# Fitting a minibinder to a helix and an aromatic loop

A tryptophan, set in a loop rich in phenylalanine and proline, is the landmark of this site on the PAS/PAC sensor hybrid histidine kinase from Fimbriimonas ginsengisoli. The site also takes in a helix with both polar and nonpolar side chains.

Target sequence: MKVLVCHRNKAVLHMARINAEKHGVEVTVAKNGNEVLMLGRISRPDVIVLGNDLEKPSTDETVKMLKAEPTLRGVEVVITKGLLPDLFGTKKRFPFPWNKSAIS

Starting minibinder, 81 residues: SNKALVDEAAQVVVEFGEFEDEEIKRKLRKQPRAKEYWRRLLRRIVREMERRIRSGELVGDEDVRSILQNVRDLLKVVEAA

Computed backbone of the complex, before any changes:
């Protein structure tokens, strides 16, 4: 599985690389929406993950560019704020305190 | 290890990044034990990362410093809860 990630937050990118390595997923990081389009054409990922706060081009502009690209037809595009979606089929979170009962 | 510290910092930032600052504050105001837990943990991460960067033990490149700043910002939110 190939994932292309574009997110402004360095912690998100850091965790994407860790989770990809753990699950044997290939992750490529794009700096902005233009690079998403360029790298998407080259690698043809299975999933493109976009932060919801991209700039120049915006997330919305980037989505429009991706939808207009015929070579990316059928590629899944996911927009997220902070966490990467559960691309690996497991949903484990760092124990947040309002969920601390799950930790005991 | 330096890797473990940076990984922990990034993990915490990502887990909290799902929530807006005001939502974090509202939830923690209702859970004083949880607020204290996170305040102590975040302070430890900030202090240790700063110490290691200052000593040269941890290389403070752009990524590491960005993650550290995210933890600092998160600590401010938790302290304001």
């Amino acid at each position: 599985m190939k994932v292309l990630v574009c997110h402004r937050n360095k912690a998100v990118l850091h965790m994407a690389r860790i989770n990809a390595e753990k699950h044997g997923v290939e992750v490529t990081v794009a700096k902005n929406g233009n690079e998403v389009l360029m790298l998407g054409r080259i690698s043809r990922p299975d999933v493109i993950v976009l932060g919801n706060d991209l700039e120049k081009p915006s997330t919305d502009e980037t989505v429009k560019m991706l939808k207009a690209e015929p070579t990316l037809r059928g590629v899944e595009v996911v927009i997220t704020k902070g966490l990467l979606p559960d691309l690996f089929g497991t949903k484990k979170r760092f124990p947040f305190p309002w969920n601390k009962s799950a930790i005991s | 290890s330096n890797k473990a510290l940076v990984d922990e910092a990034a993990q915490v930032v990502v887990e909290f990044g799902e929530f807006e600052d005001e939502e974090i504050k509202r939830k923690l105001r209702k859970q004083p034990r949880a607020k204290e837990y996170w305040r102590r943990l975040l302070r430890r991460i900030v202090r240790e990362m700063e110490r290691r960067i200052r000593s040269g033990e941890l290389v403070g490149d752009e990524d590491v410093r960005s993650i550290l700043q995210n933890v600092r910002d998160l600590l401010k939110v938790v302290e304001a809860a």

Every structure and binding outcome described here is computed rather than measured.

At the start, helices 1 and 4 of the binder lie against the target helix that runs from K10 to I18. Binder residues including F16, F19, K27, Q31 and W38 meet the target's aromatic loop, F94 to W98. Each variant is made from the incumbent, the best design so far, and is compared with it. Substitutions are always in the binder.

## The target helix and the neighbouring loops

The first variant combines V to A at position 14 with N to D at position 70. According to the prediction, it binds worse than the incumbent. On helix 1, V14 nestles among target A11, V12, M15 and L83, while N70 on helix 4 only grazes target N9 and A11. The variant has no reliable pose. Alanine may underfill the nonpolar patch, although the new charge at position 70 could also contribute.

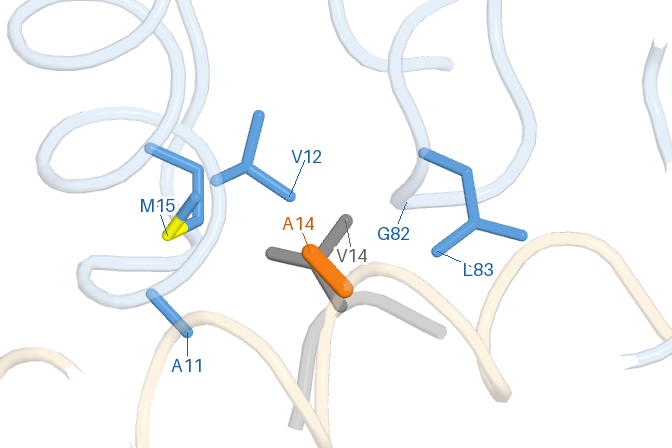
V to A at position 14 near target A11, V12, M15 and L83, with the old side chain gray, the new one orange and target residues blue. These views use one predicted model apiece and draw its polar contacts as dashes; the text follows the consensus of the predictions, so the two can differ.

With F to Y at position 16 and D to F at position 63, the binder is predicted to hold the target far less firmly. In the incumbent, F16 on helix 1 touches target F96, and D63 on helix 4 forms a salt bridge with target K10. Phenylalanine cannot keep that charge pair, which is a plausible cost, but the variant's placement is too uncertain to confirm it.

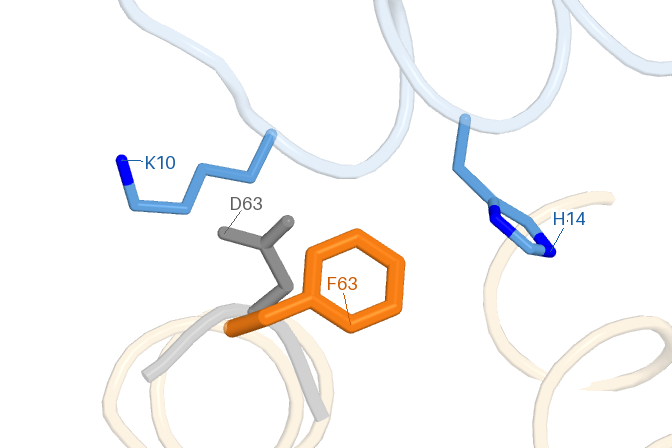
D to F at position 63, with target K10 and H14.

On this prediction, E to P at position 20 with W to H at position 38 would leave binding about the same. Proline gives up the salt bridge from the binder's loop to target K81. On helix 3, histidine keeps tryptophan's contact with target P97 and adds a hydrogen bond to its backbone, while binder E15 gains a salt bridge to target K100. Gains and losses may cancel. A tie does not replace the incumbent.

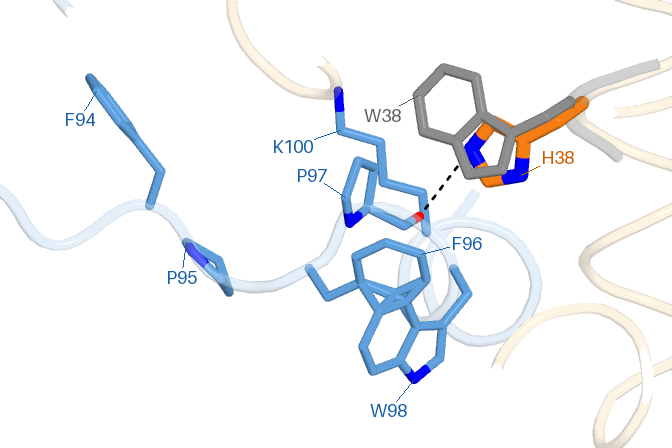
W to H at position 38 beside the target loop around P97.

Should the binder carry V to R at position 6 and A to F at position 10, its predicted affinity will fall sharply. Both sit on helix 1, where V6 merely brushes target H14 and A10 tucks against target A11, H14 and M15. No dependable pose emerges. A phenyl ring may not fit where a methyl group sits, though arginine's effect cannot be separated.

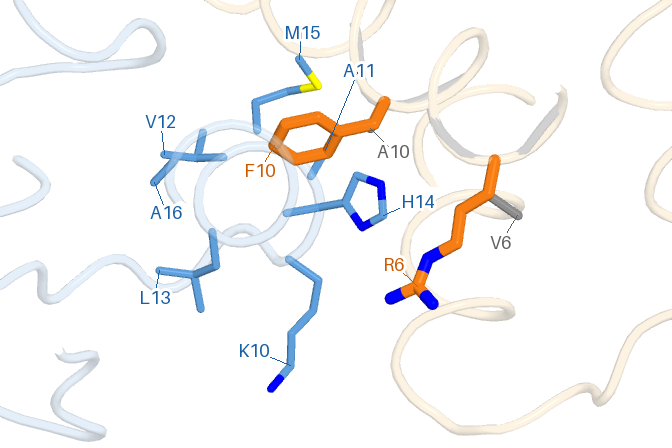
V to R at position 6 and A to F at position 10, overlaid on the earlier pose beside target A11, H14 and M15.

Under E to D at position 20 and Q to N at position 31, computed affinity holds steady. Each loop residue keeps its chemistry but loses a methylene group. The salt bridge from position 20 to target K81 fades to a glancing touch, and position 31 loses its hold on target W98. Neither original contact appears essential in this pose.

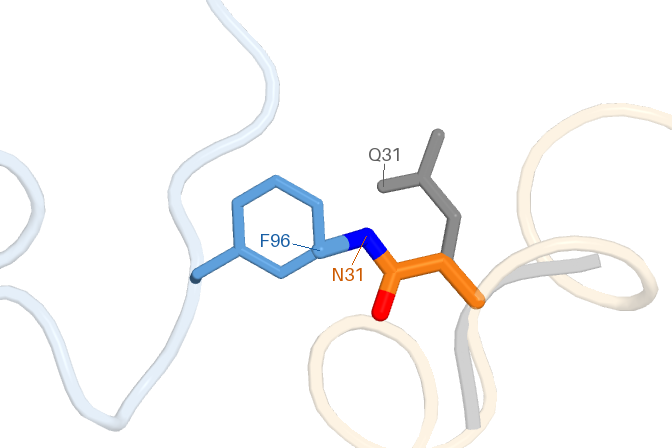
Q to N at position 31 near target F96, with the old binder overlaid on the new pose.

## Along helix 1 and the side chains around it

A variant with Q to Y at position 11 and E to S at position 15 is predicted to bind much like the incumbent. Tyrosine lies against target M15 and F94, as glutamine does. Serine only skims target L83 and F94, whereas glutamate rests against F94. The added ring finds no new partner, which may be why it brings no evident benefit.

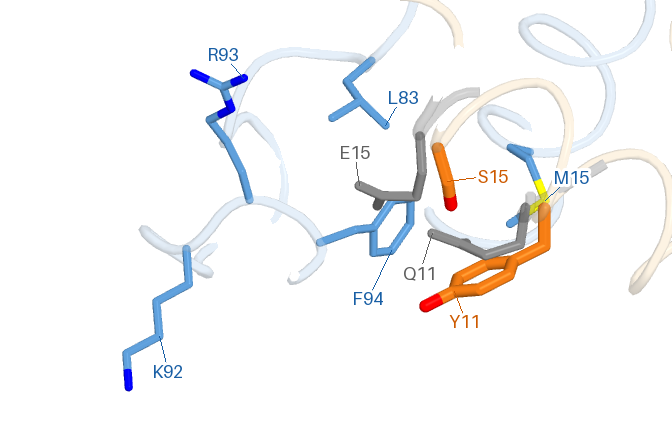
Q to Y at position 11 and E to S at position 15, with target M15, L83 and F94.

With A to M at position 10 and E to D at position 15, the modelled binder holds the target far less firmly. It has no trustworthy pose to compare with A10's fit against the target helix or E15's contact with target F94. Since position 15 accepts serine in the previous pair, crowding by the long methionine is the likelier cause.

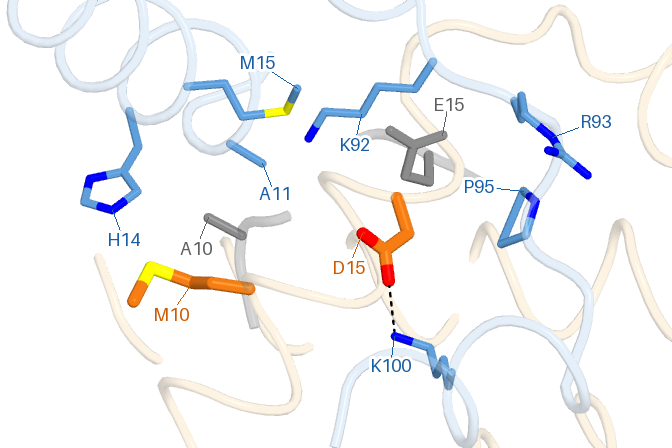
A to M at position 10 and E to D at position 15, with target A11, H14, M15 and R93.

On this prediction, D to F at position 7 with E to Q at position 15 would make binding much weaker. Binder D7 hydrogen-bonds to target H14 and touches target I18, while E15 meets target F94. The new contacts cannot be placed reliably. Phenylalanine adds bulk and cannot make that hydrogen bond, so it is more suspect than the conservative glutamine.

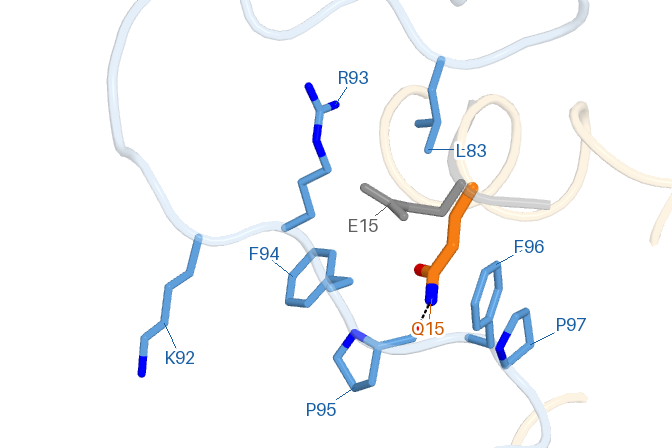
E to Q at position 15, with target L83, R93, F94 and P95.

Should the binder carry D to N at position 7 and E to K at position 15, its affinity is expected to hold steady. Asparagine preserves both the bond to target H14 and the contact with I18, suggesting that polarity matters more than charge here. Position 15 trades target F94 for I103. Binder V6, F19 and Y37 also pick up target H14, P97 and N99, respectively, without a net gain.

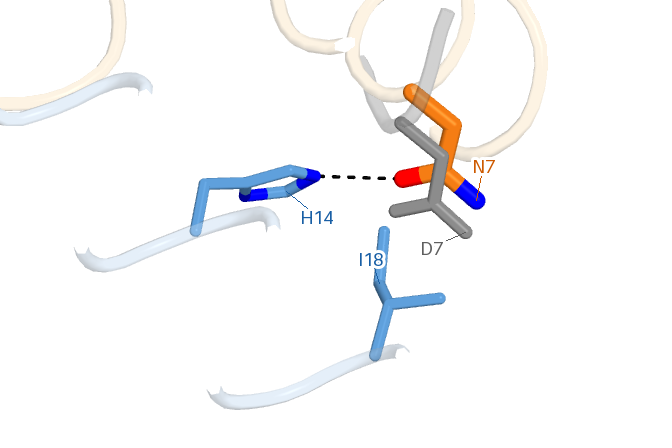
D to N at position 7, with target H14 and I18.

Under Q to P at position 11 and W to N at position 38, predicted affinity drops steeply. The incumbent's Q11 meets target M15 and F94, and its W38 meets target P97; the variant finds no convincing pose. Proline lacks the backbone NH that a helix uses and may distort helix 1, while asparagine removes a ring from beside the target loop. Either could be responsible.

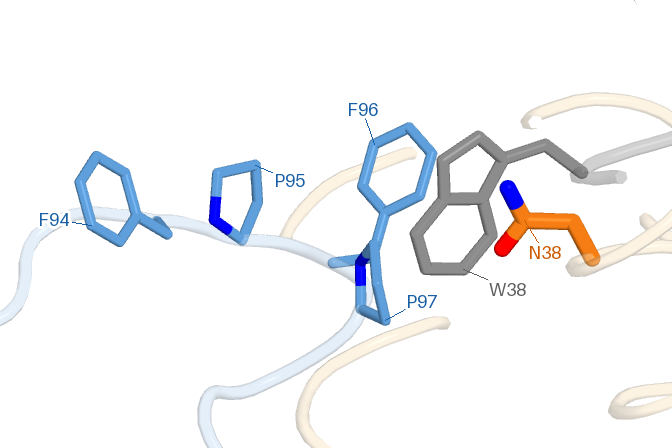
W to N at position 38, with target F94 to P97.

## The aromatic loop and the helix beside it

According to the prediction, the variant with F to H at position 16 binds about as well as the incumbent. Phenylalanine leans on target F96, whereas the more polar histidine makes no lasting contact. Because this substitution comes alone, it suggests that the aromatic contact contributes little in the starting pose.

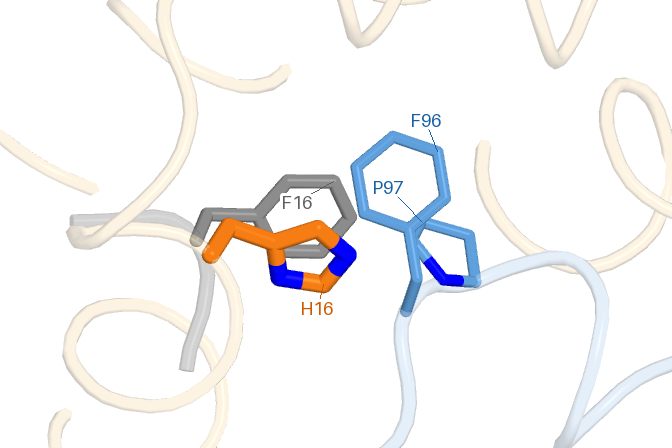
F to H at position 16, with target F96 and P97.

With A to I at position 10 and K to Y at position 27, the binder's predicted grip is far looser. K27 on helix 2 lies along target F96 and W98, and A10 faces the target helix. No reliable pose shows what replaces these contacts. Branched isoleucine fits the idea of crowding at position 10, although tyrosine may do harm too.

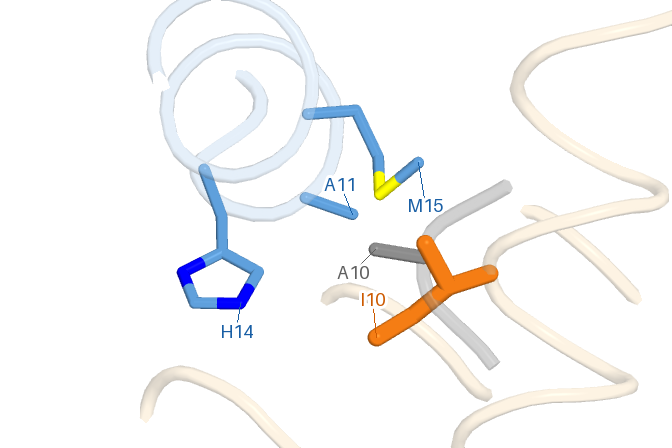
A to I at position 10, with target A11, H14 and M15.

On this prediction, Q to H at position 31 with L to R at position 41 would make binding stronger. In the binder's loop, histidine reaches both target F96 and W98, where glutamine meets only W98. Position 41 on helix 3 makes no consistent target contact before or after. The pose also shifts, bringing binder F16 against target F94 and P95, and binder F19 against target R93. A flat histidine ring plausibly suits its aromatic neighbours, but arginine could act indirectly, so the credit belongs to the pair. This variant becomes the incumbent, and both substitutions carry forward.

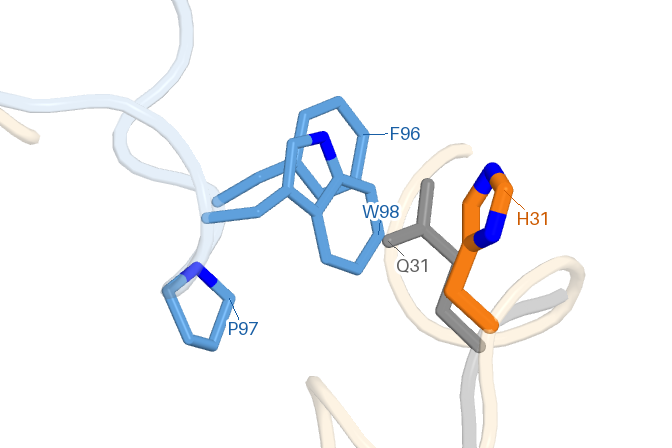
Q to H at position 31, with target F96, P97 and W98.

Should the new incumbent carry I to K at position 24, its computed affinity will stay about level. Both side chains on helix 2 rest against target F94. Lysine's hydrocarbon stem probably stands in for isoleucine, showing how a charged residue can still supply nonpolar contact. The incumbent keeps I24.

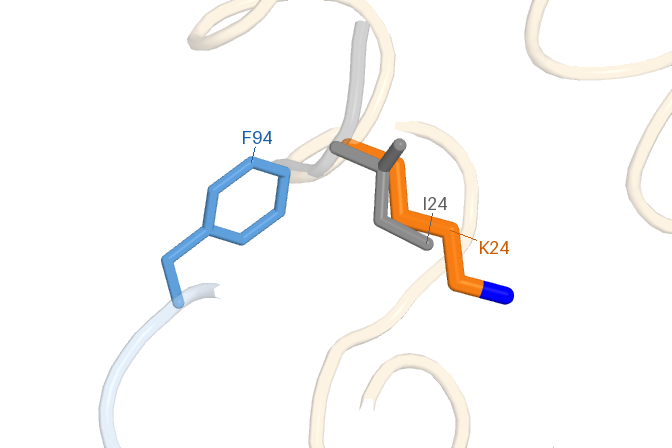
I to K at position 24, with target F94.

## Helix 1 from end to end

Under D to V at position 7, predicted affinity goes down. Valine keeps the contact with target I18 and adds M15, and binder V6 now settles against target H14, but the hydrogen bond to H14 is gone. Together with the asparagine and phenylalanine variants, this suggests that extra nonpolar contact does not repay the loss of that bond.

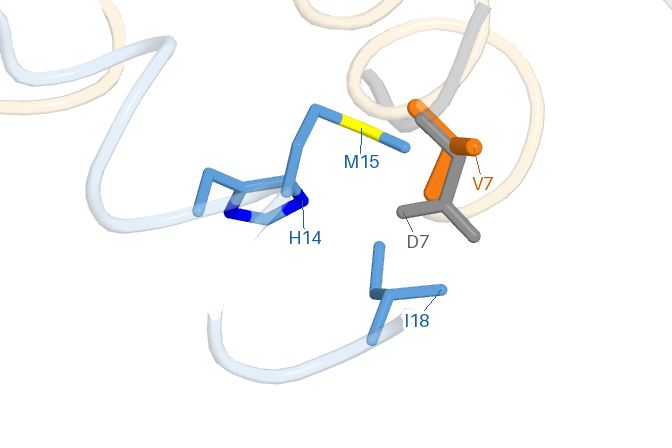
D to V at position 7, with target H14, M15 and I18.

The variant with G to I at position 17 is predicted to bind far better than the incumbent. At the end of helix 1, glycine scarcely reaches target K81. Isoleucine fits against both target N9 and K81, and neighbouring binder E18 gains a hydrogen bond to the backbone of target G82. The side chain probably fills empty space, and replacing flexible glycine may also steady the backbone. This variant becomes the incumbent.

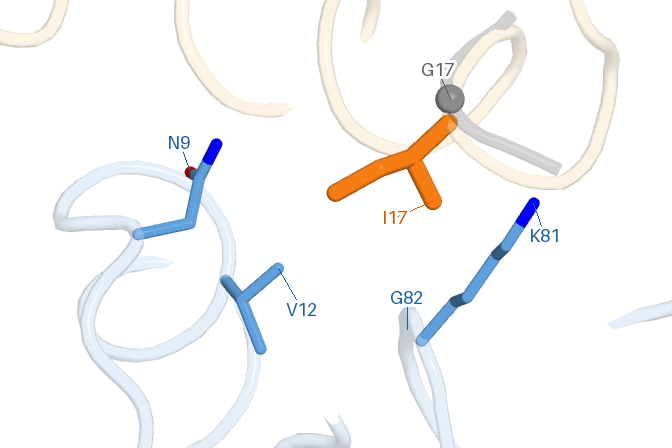
G to I at position 17, with target N9, V12, K81 and G82.

With A to L at position 10 and F to Y at position 19, the binder is expected to hold the target much less firmly. In the incumbent, loop residue F19 lies against target R93, F94 and P95, and A10 still meets the target helix. The variant's pose is uncertain. Leucine may be too large, though tyrosine's added hydroxyl is not tested separately.

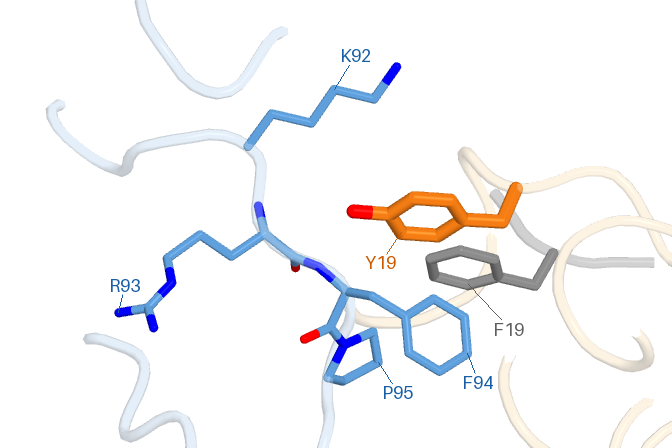
F to Y at position 19, with target R93, F94 and P95.

On this prediction, A to F at position 10 with L to Y at position 28 would make binding far weaker. L28 on helix 2 touches target F94 in the incumbent, and again the variant cannot be placed with confidence. Phenylalanine at position 10 now accompanies a large loss with two different partners, which strengthens the case for crowding against the target helix.

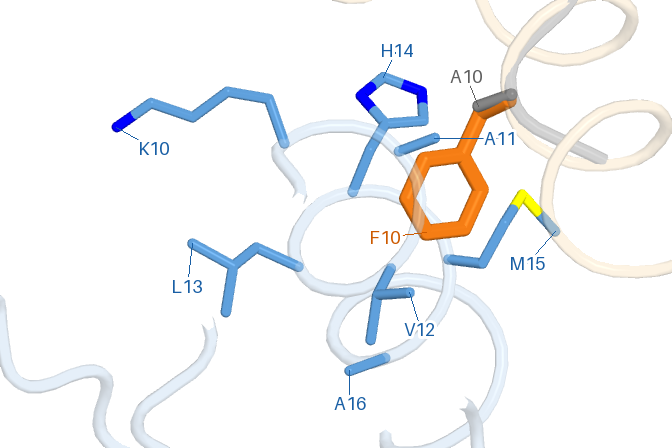
A to F at position 10, overlaid on the earlier pose beside target A11, H14 and M15.

## The whole interface

The best design carries G to I at position 17, Q to H at position 31 and L to R at position 41. It is predicted to bind far better than the start, with a confidently modelled interface.

Final sequence: SNKALVDEAAQVVVEFIEFEDEEIKRKLRKHPRAKEYWRRRLRRIVREMERRIRSGELVGDEDVRSILQNVRDLLKVVEAA

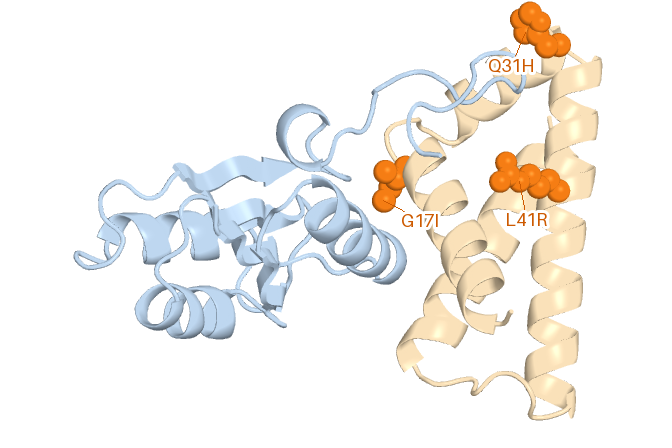
The final complex, with the target pale blue, the binder pale orange and the side chains that differ from the start as orange spheres.

Against the target helix, the predictions favor a close fit: small alanine at binder position 10, nonpolar valine at 14, and a hydrogen-bonding aspartate or asparagine at 7 for target H14. They also support keeping D63 opposite target K10, although the evidence for positions 10, 14 and 63 comes only from paired substitutions. The clearest individual gain comes from isoleucine at 17, beside target N9 and K81.

Along the aromatic loop, the predictions favor histidine at binder position 31, facing target F96 and W98, together with arginine at 41. Binder F16, F19 and W38 supply further rings against this loop, while positions 15, 20 and 24 appear to tolerate some change.

The substitutions to avoid are nonpolar replacements at position 7, probably proline within helix 1, and above all bulk at position 10, where every larger side chain tried accompanies a large predicted loss.